# Side-chain edits in a minibinder against a SET domain-containing protein

The target is a SET domain-containing protein from Burkholderiales.

Target sequence: MNDAPAPAFEVRDSHVHGLGAFATRDLRRGERLGLYAGRRWSAAEIERLDWDNALTYFFGLSDGSMIDGREGGNGTRHFNHSCAPNCAAYEVEDEDGKLQIAIEAKRAIRAGEELFIDYSLDIGDEDPADFECRCGAPRCRGTMAAPPPPKKARRRG

Starting minibinder sequence: EPLERLDGNVWRYSFPYESAAGEEYEMTLTFTANPSFSEEQILARGEAFKRRFEELGPRRNAQYFTNEFWRFNRAMRRQ

The predicted pose of the binder on its target:
Amino acid sequence: MNDAPAPAFEVRDSHVHGLGAFATRDLRRGERLGLYAGRRWSAAEIERLDWDNALTYFFGLSDGSMIDGREGGNGTRHFNHSCAPNCAAYEVEDEDGKLQIAIEAKRAIRAGEELFIDYSLDIGDEDPADFECRCGAPRCRGTMAAPPPPKKARRRG
Amino acid sequence: EPLERLDGNVWRYSFPYESAAGEEYEMTLTFTANPSFSEEQILARGEAFKRRFEELGPRRNAQYFTNEFWRFNRAMRRQ
Repeated sequence: MNDAPAPAFEVRDSHVHGLGAFATRDLRRGERLGLYAGRRWSAAEIERLDWDNALTYFFGLSDGSMIDGREGGNGTRHFNHSCAPNCAAYEVEDEDGKLQIAIEAKRAIRAGEELFIDYSLDIGDEDPADFECRCGAPRCRGTMAAPPPPKKARRRG
Repeated sequence: EPLERLDGNVWRYSFPYESAAGEEYEMTLTFTANPSFSEEQILARGEAFKRRFEELGPRRNAQYFTNEFWRFNRAMRRQ
């Protein structure tokens, strides 16, 4: 696998919270910024996790496993939340058939911009106010929590 | 048969799906279910996950998928 010749982002103090990821050059819509790294948990192993305390560093994979960015992760774990994000994460398959999580630009991004994803946390019965969002977006939800599901579910097929 | 009891309250729910590239994969969830749930209740929750997974489409946002994964696991443990 070819390493990117120059990193798409660097980690430094965030404008919004702790450390953050910042574009090091102009990025095009759809450009891959990196692969989310971390310890991989099999479907069987994750049954023992404390689900209420692990929300912000995990990504689930379509084979039932998860990646935990807290252990062995890389700079991609420093993407902060925004209610109007400029990036998104997607499951991809690498050349060896291994499932990965790639972070991609949702639009053109200029060098120096901080990079964000929408965490959209499922908080169960917790209070959304306990997951405060300070992203500063004009339509900020005030919370990193996912909005409730729509009252009318999509028509069942 | 998509639902299989493994041991005690540990279950497996599986279904096939097709990637955007046309390759066939299998989603497999292994989980502990609330002991008060009937097999019918467990299956219904699996089917709800499958429907939400299919609604996300082949180019699914990983955070939305992960949200559904957490929701599924929480629904299996709490009434």

All structures and binding effects described here are computed predictions, not experimental measurements.

## Step 1: E55→Q

E55, in the binder's first helix, only grazes target R154. The E55→Q variant is predicted to associate about as readily as the reference, meaning the best design so far, which remains the starting sequence. Q55 brushes target K152, while binder T32 gains contact with target E47 and binder R60 loses its salt bridge to target E91. The charge at 55 seems too peripheral to matter much.

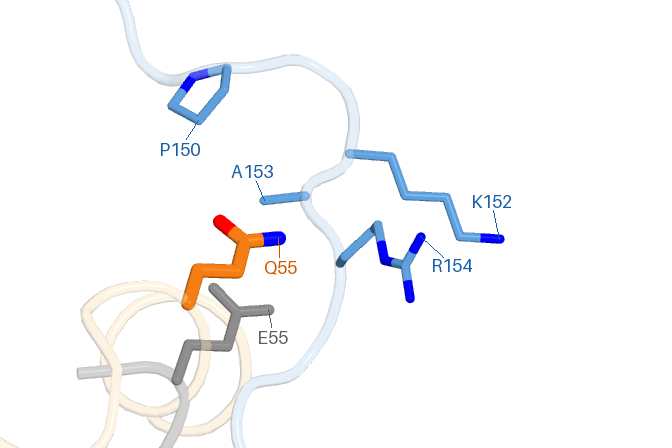
E55→Q near target K152 and R154, with the old side chain gray, the new one orange and target residues blue. In every panel, a dashed line is a polar contact in that particular model; the discussion ignores those that don't recur across predictions.

## Step 2: R77→Q

R77, in the binder's second helix, hydrogen-bonds to the backbone of target E47 and lies against target W51. With R77→Q, predicted binding moves sharply downward, and arginine stays. The variant cannot be placed reliably on the target. Glutamine is shorter and neutral, so a loss of reach or of positive charge beside this acidic region may be responsible.

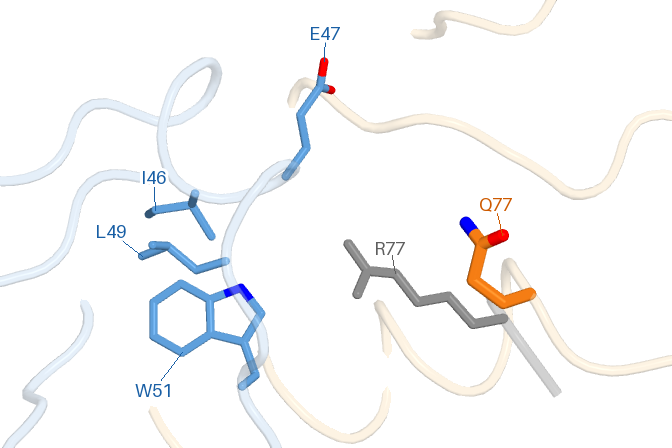
R77→Q with target I46, E47, L49 and W51.

## Step 3: M27→N

M27, on the binder's third strand, rests against target S62. Introduced into the reference, M27→N produces a loss in predicted binding and is set aside. There is no dependable bound structure to inspect, but a short, polar amide probably covers this target loop less well than a flexible, nonpolar methionine.

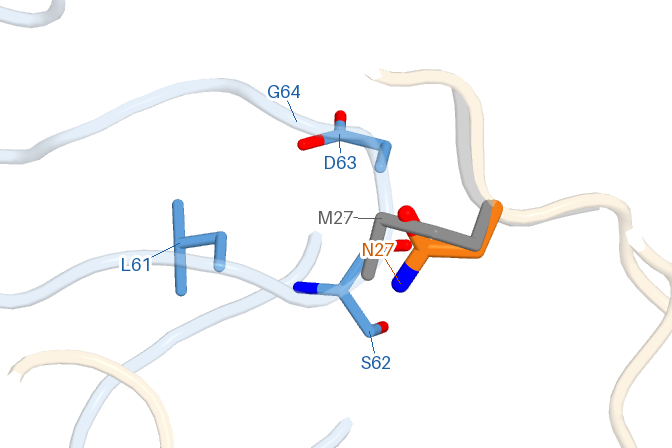
M27→N superimposed on the reference pose, beside target L61, S62, D63 and G64.

## Step 4: R71→E

Binder R71, in the second helix, uses its backbone to hydrogen-bond to target D122. The R71→E variant is predicted to associate far less readily than the reference and is dropped. No convincing binding mode emerges. Glutamate could in principle make the same backbone bond, so repulsion from target D122 is a likelier explanation.

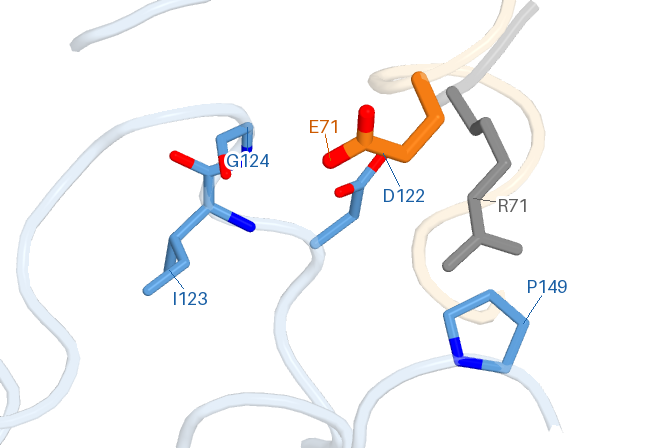
R71→E overlaid on the reference pose, near target D122, I123 and G124.

## Step 5: R77→K

Lysine now replaces binder R77, the residue touching target W51 and the backbone of target E47. Predicted binding shows no clear movement, and the reference keeps arginine. K77 makes only glancing contact with target E47, and the salt bridge from binder R60 to target E91 disappears. Since lysine is tolerated with so little contact and glutamine is not, positive charge appears to be the main requirement here.

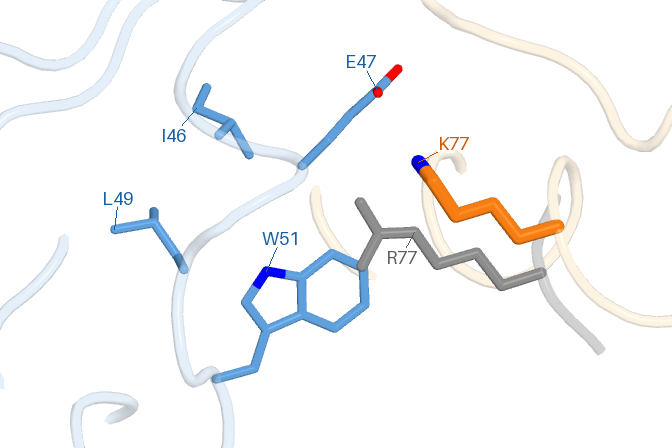
R77→K with target I46, E47, L49 and W51.

## Step 6: W70→Y

W70, in the binder's second helix, nestles against target W51, L55, F58 and M66. Placed in the reference, W70→Y produces a large loss in predicted binding and is not kept. The bound arrangement becomes uncertain. Evidently an aromatic ring alone does not suffice, perhaps because tyrosine's rigid shape and terminal hydroxyl fit this patch poorly.

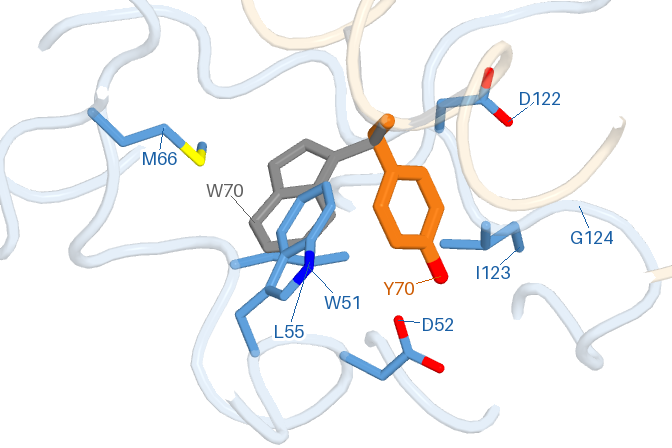
W70→Y among target W51, D52, L55, M66 and D122.

## Step 7: L29→P

L29 lies in the binder's third strand and has no persistent contact with the target. The L29→P variant is predicted to bind much less readily than the reference, so leucine remains. It yields no trustworthy complex. Proline lacks a backbone NH and restricts backbone geometry, so it probably distorts the strand that presents binder Y25, M27 and T30.

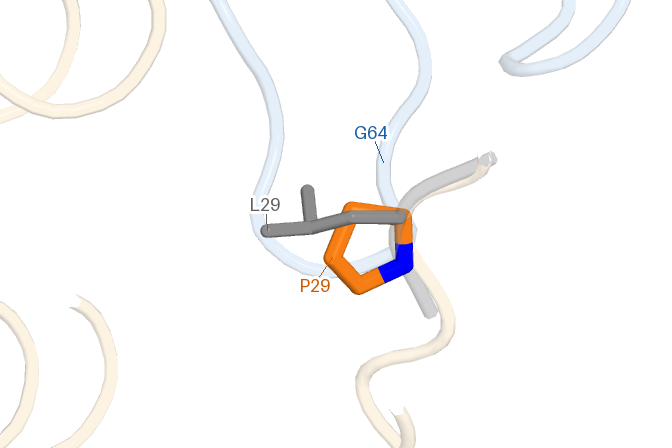
L29→P superimposed on the reference pose, near target G64.

## Step 8: R74→D

Binder R74, in the second helix, forms salt bridges with target D52 and D122 and touches target G124. For R74→D the direction of predicted binding is downward, and the edit is discarded. The variant's position on the target is unresolved. Putting a carboxylate between acidic residues plausibly turns attraction into repulsion, echoing step 4.

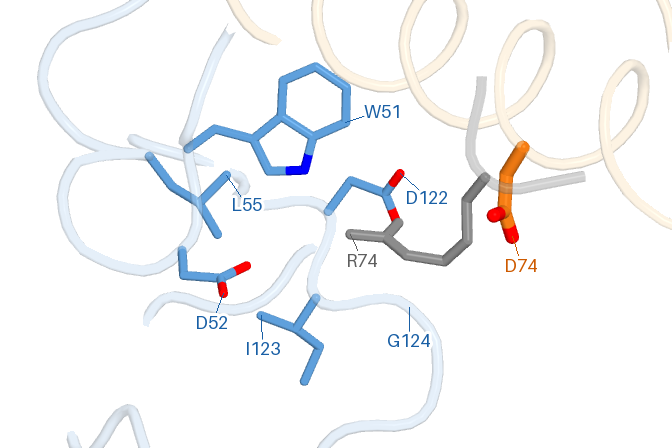
R74→D with target W51, D52, D122 and G124.

## Step 9: E23→R

E23, on the binder's third strand, just reaches target E93. Introduced into the reference, E23→R produces a large gain in predicted binding, and the variant becomes the new reference.

R23 forms a salt bridge with target E93, hydrogen-bonds to the backbone of target E95 and lies against target G97. The target is acidic from E93 through D96, so reversing the charge probably removes repulsion as well as adding attraction. Elsewhere, binder Y17 gains a hydrogen bond to the target S62 backbone, binder S19 bonds to target E93, and binder M27 meets target D63. Binder Y64 leaves target S120, and binder R71 loses its backbone bond to target D122.

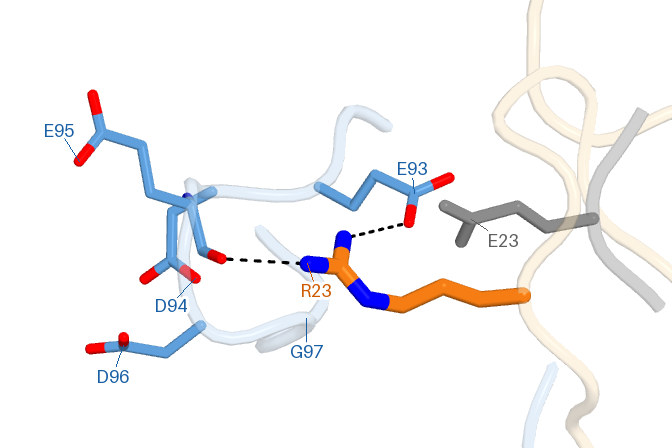
E23→R beside target E93, D94, E95, D96 and G97.

## Step 10: R52→L

R52, in the binder's first helix, makes no lasting target contact. The R52→L variant is predicted to associate about as readily as the reference, which now carries R23, and is not adopted. Leucine does not engage the target either, which may explain why losing this charge matters so little.

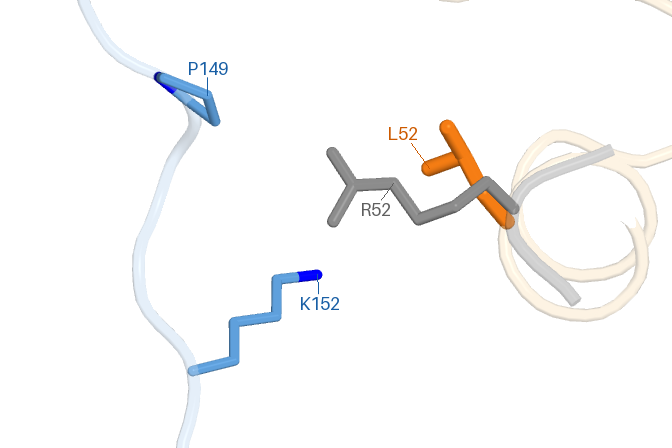
R52→L with target P149 and K152.

## Step 11: P58→G

Binder P58 sits in the loop before the second helix, without a stable target contact. With P58→G, predicted binding falls steeply, and proline is retained. No reliable pose is found, and direct contacts do not explain the loss. Flexible glycine may loosen the loop that positions binder R59 and R60 against target Y90, E91 and E104.

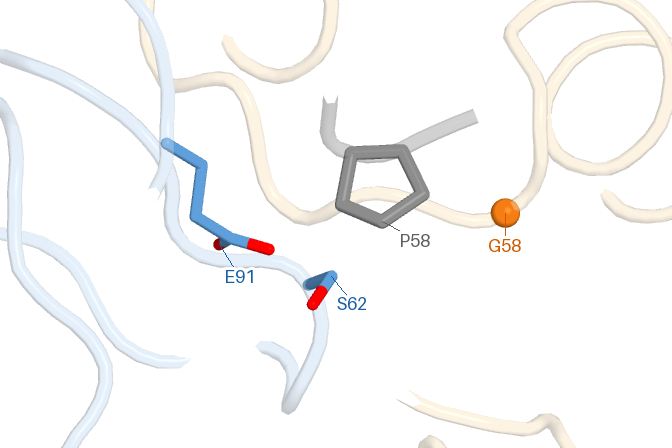
P58→G overlaid on the reference pose, with target S62 and E91.

## Step 12: E55→Q

This first-helix edit recurs in the R23 background, where binder E55 has no consistent target partner. Introduced into the reference, E55→Q produces essentially no net change in predicted binding and is left out. Q55 also lacks a partner, supporting the view that this position is peripheral.

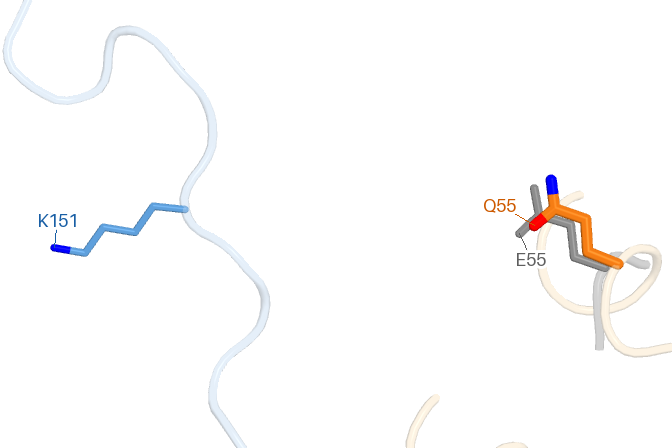
E55→Q with target K151.

## Step 13: R78→Y

R78, in the binder's C-terminal tail, forms a salt bridge with target D125. The R78→Y variant is expected to associate about as readily as the reference, which stays unchanged. Tyrosine holds no regular contact with the target. The salt bridge thus seems dispensable, as ion pairs at mobile chain ends often are.

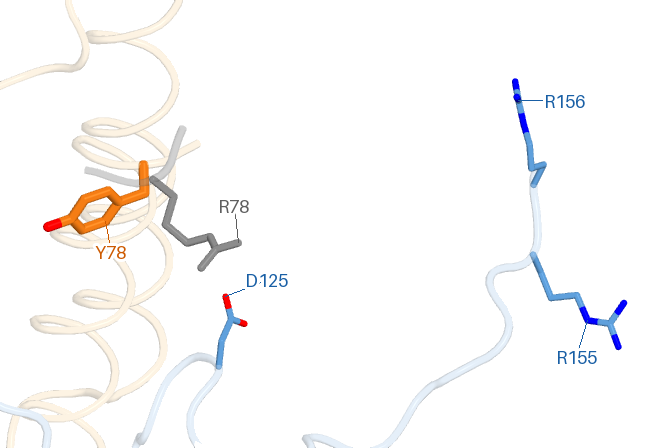
R78→Y with target D125, R155 and R156.

## Step 14: W70→R

Arginine replaces binder W70, whose ring lies against target W51, L55, F58 and M66. The direction of predicted binding is upward, and W70→R joins E23→R in the reference.

R70 still touches target W51 and L55 and adds a hydrogen bond to the L55 backbone. Binder V10 gains contact with target E47, and binder N61 with target Y90, while binder R77 lets go of target E47 and W51. Arginine may offer what tyrosine could not: a flexible stem for packing and a positive tip that reaches a backbone carbonyl in acidic surroundings. The tyrosine variant lacked R23, however, so the comparison is imperfect.

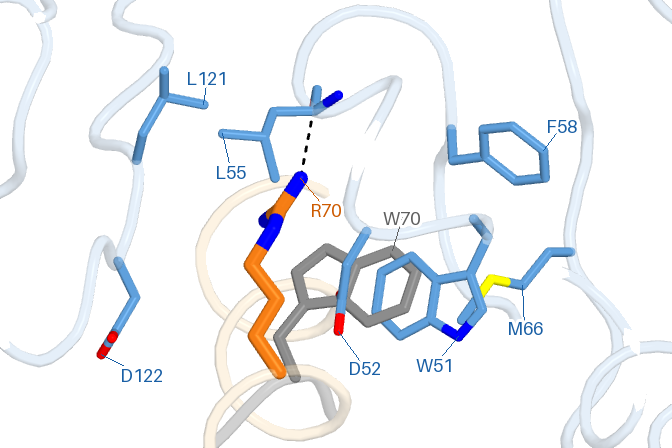
W70→R among target W51, D52, L55, F58, M66 and D122.

## Step 15: T30→V

T30, on the binder's third strand, sits against target A44 and E47. In the reference, T30→V produces no appreciable change in predicted binding, so threonine stays. Valine preserves those contacts and also reaches target A43. The side chains are similarly shaped, suggesting that a small branched group serves here with or without a hydroxyl.

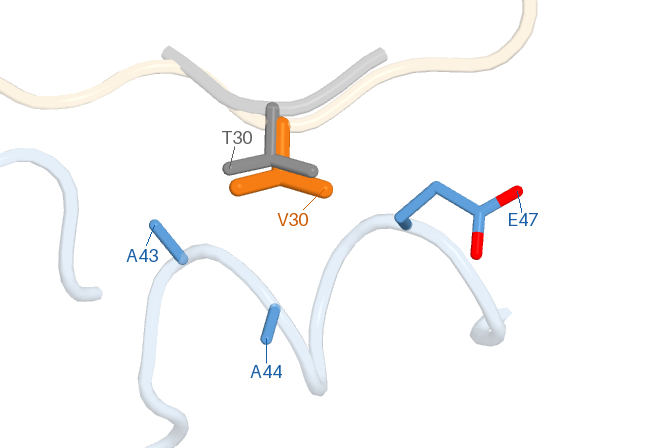
T30→V beside target A43, A44 and E47.

## Step 16: T28→V

Binder T28, on the same strand, touches target A43 and shares a main-chain hydrogen bond with target D63. The T28→V variant is predicted to associate about as readily as the reference and is not carried forward. V28 retains the A43 contact, but the hydrogen bond is no longer seen. Either that bond contributes little or valine's preference for strands offsets its loss.

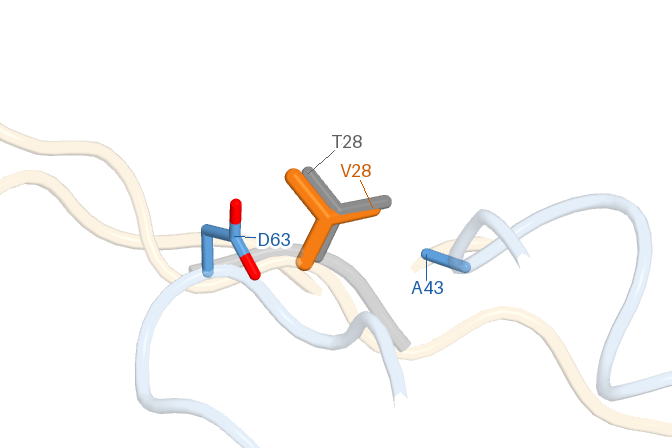
T28→V with target A43 and D63.

## Step 17: F65→L

F65, in the binder's second helix, covers target G60, L61 and S62. With F65→L, predicted binding moves upward, and the edit enters the reference. Leucine touches the same residues, while binder F69 gains contact with target L61 and binder M27 loses contact with target D63 and G64. The smaller hydrophobic side chain may let the helix settle more comfortably, though the contacts alone do not establish why it helps.

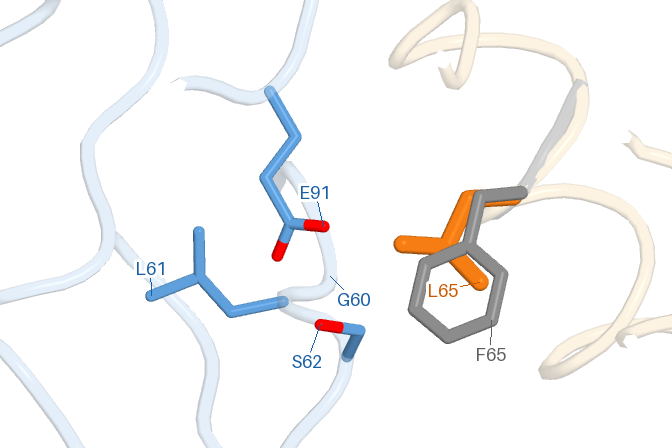
F65→L with target G60, L61, S62 and E91.

## The resulting design and what the target favors

The best design in the series is E23→R + W70→R + F65→L. It ranks far above the start in predicted binding, and its interface is modelled with confidence.

Final sequence: EPLERLDGNVWRYSFPYESAAGREYEMTLTFTANPSFSEEQILARGEAFKRRFEELGPRRNAQYLTNEFRRFNRAMRRQ

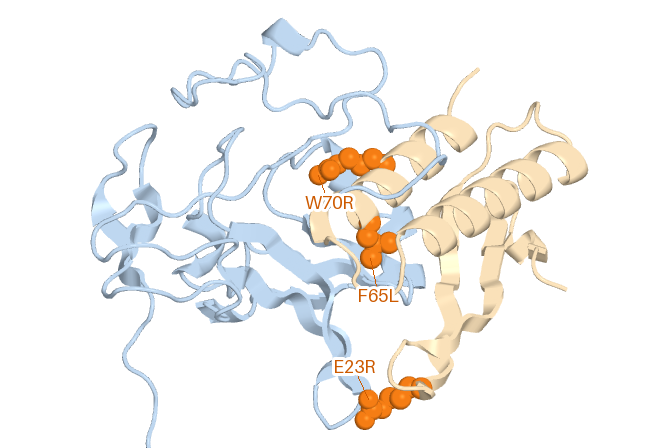
The whole final complex, with the target pale blue, the binder pale orange and the side chains of E23→R + W70→R + F65→L as orange spheres.

The binder's second helix carries the center of the modelled interface, with A62, Q63, L65, T66 and F69 gathered around the target's F59 to L61 strand. Of these, only position 65 was varied, and the predictions favor leucine over phenylalanine. On the binder's strands, Y17 and M27 cover target S62, with methionine preferred to asparagine at 27, while S19, R23 and Y25 engage target E93. Binder R59 and R60 pair with target E104 and E91.

Around this center, the predictions favor long, positive side chains facing acidic patches. In the binder, that means arginine at 23, arginine at 71 and 74 near target D122, and arginine or lysine at 77, where R77 finally pairs with target D52. At binder position 70, arginine, which both packs and bonds to the target backbone, ranks above tryptophan, while tyrosine does poorly. Binder positions 28, 30, 52, 55 and 78 tolerate the edits tried without clear benefit.

The predictions argue against acidic residues at binder positions 23, 71 and 74, and against neutral glutamine at 77. They also disfavor proline at 29 and glycine at 58, positions that probably support the interface by holding the binder in shape.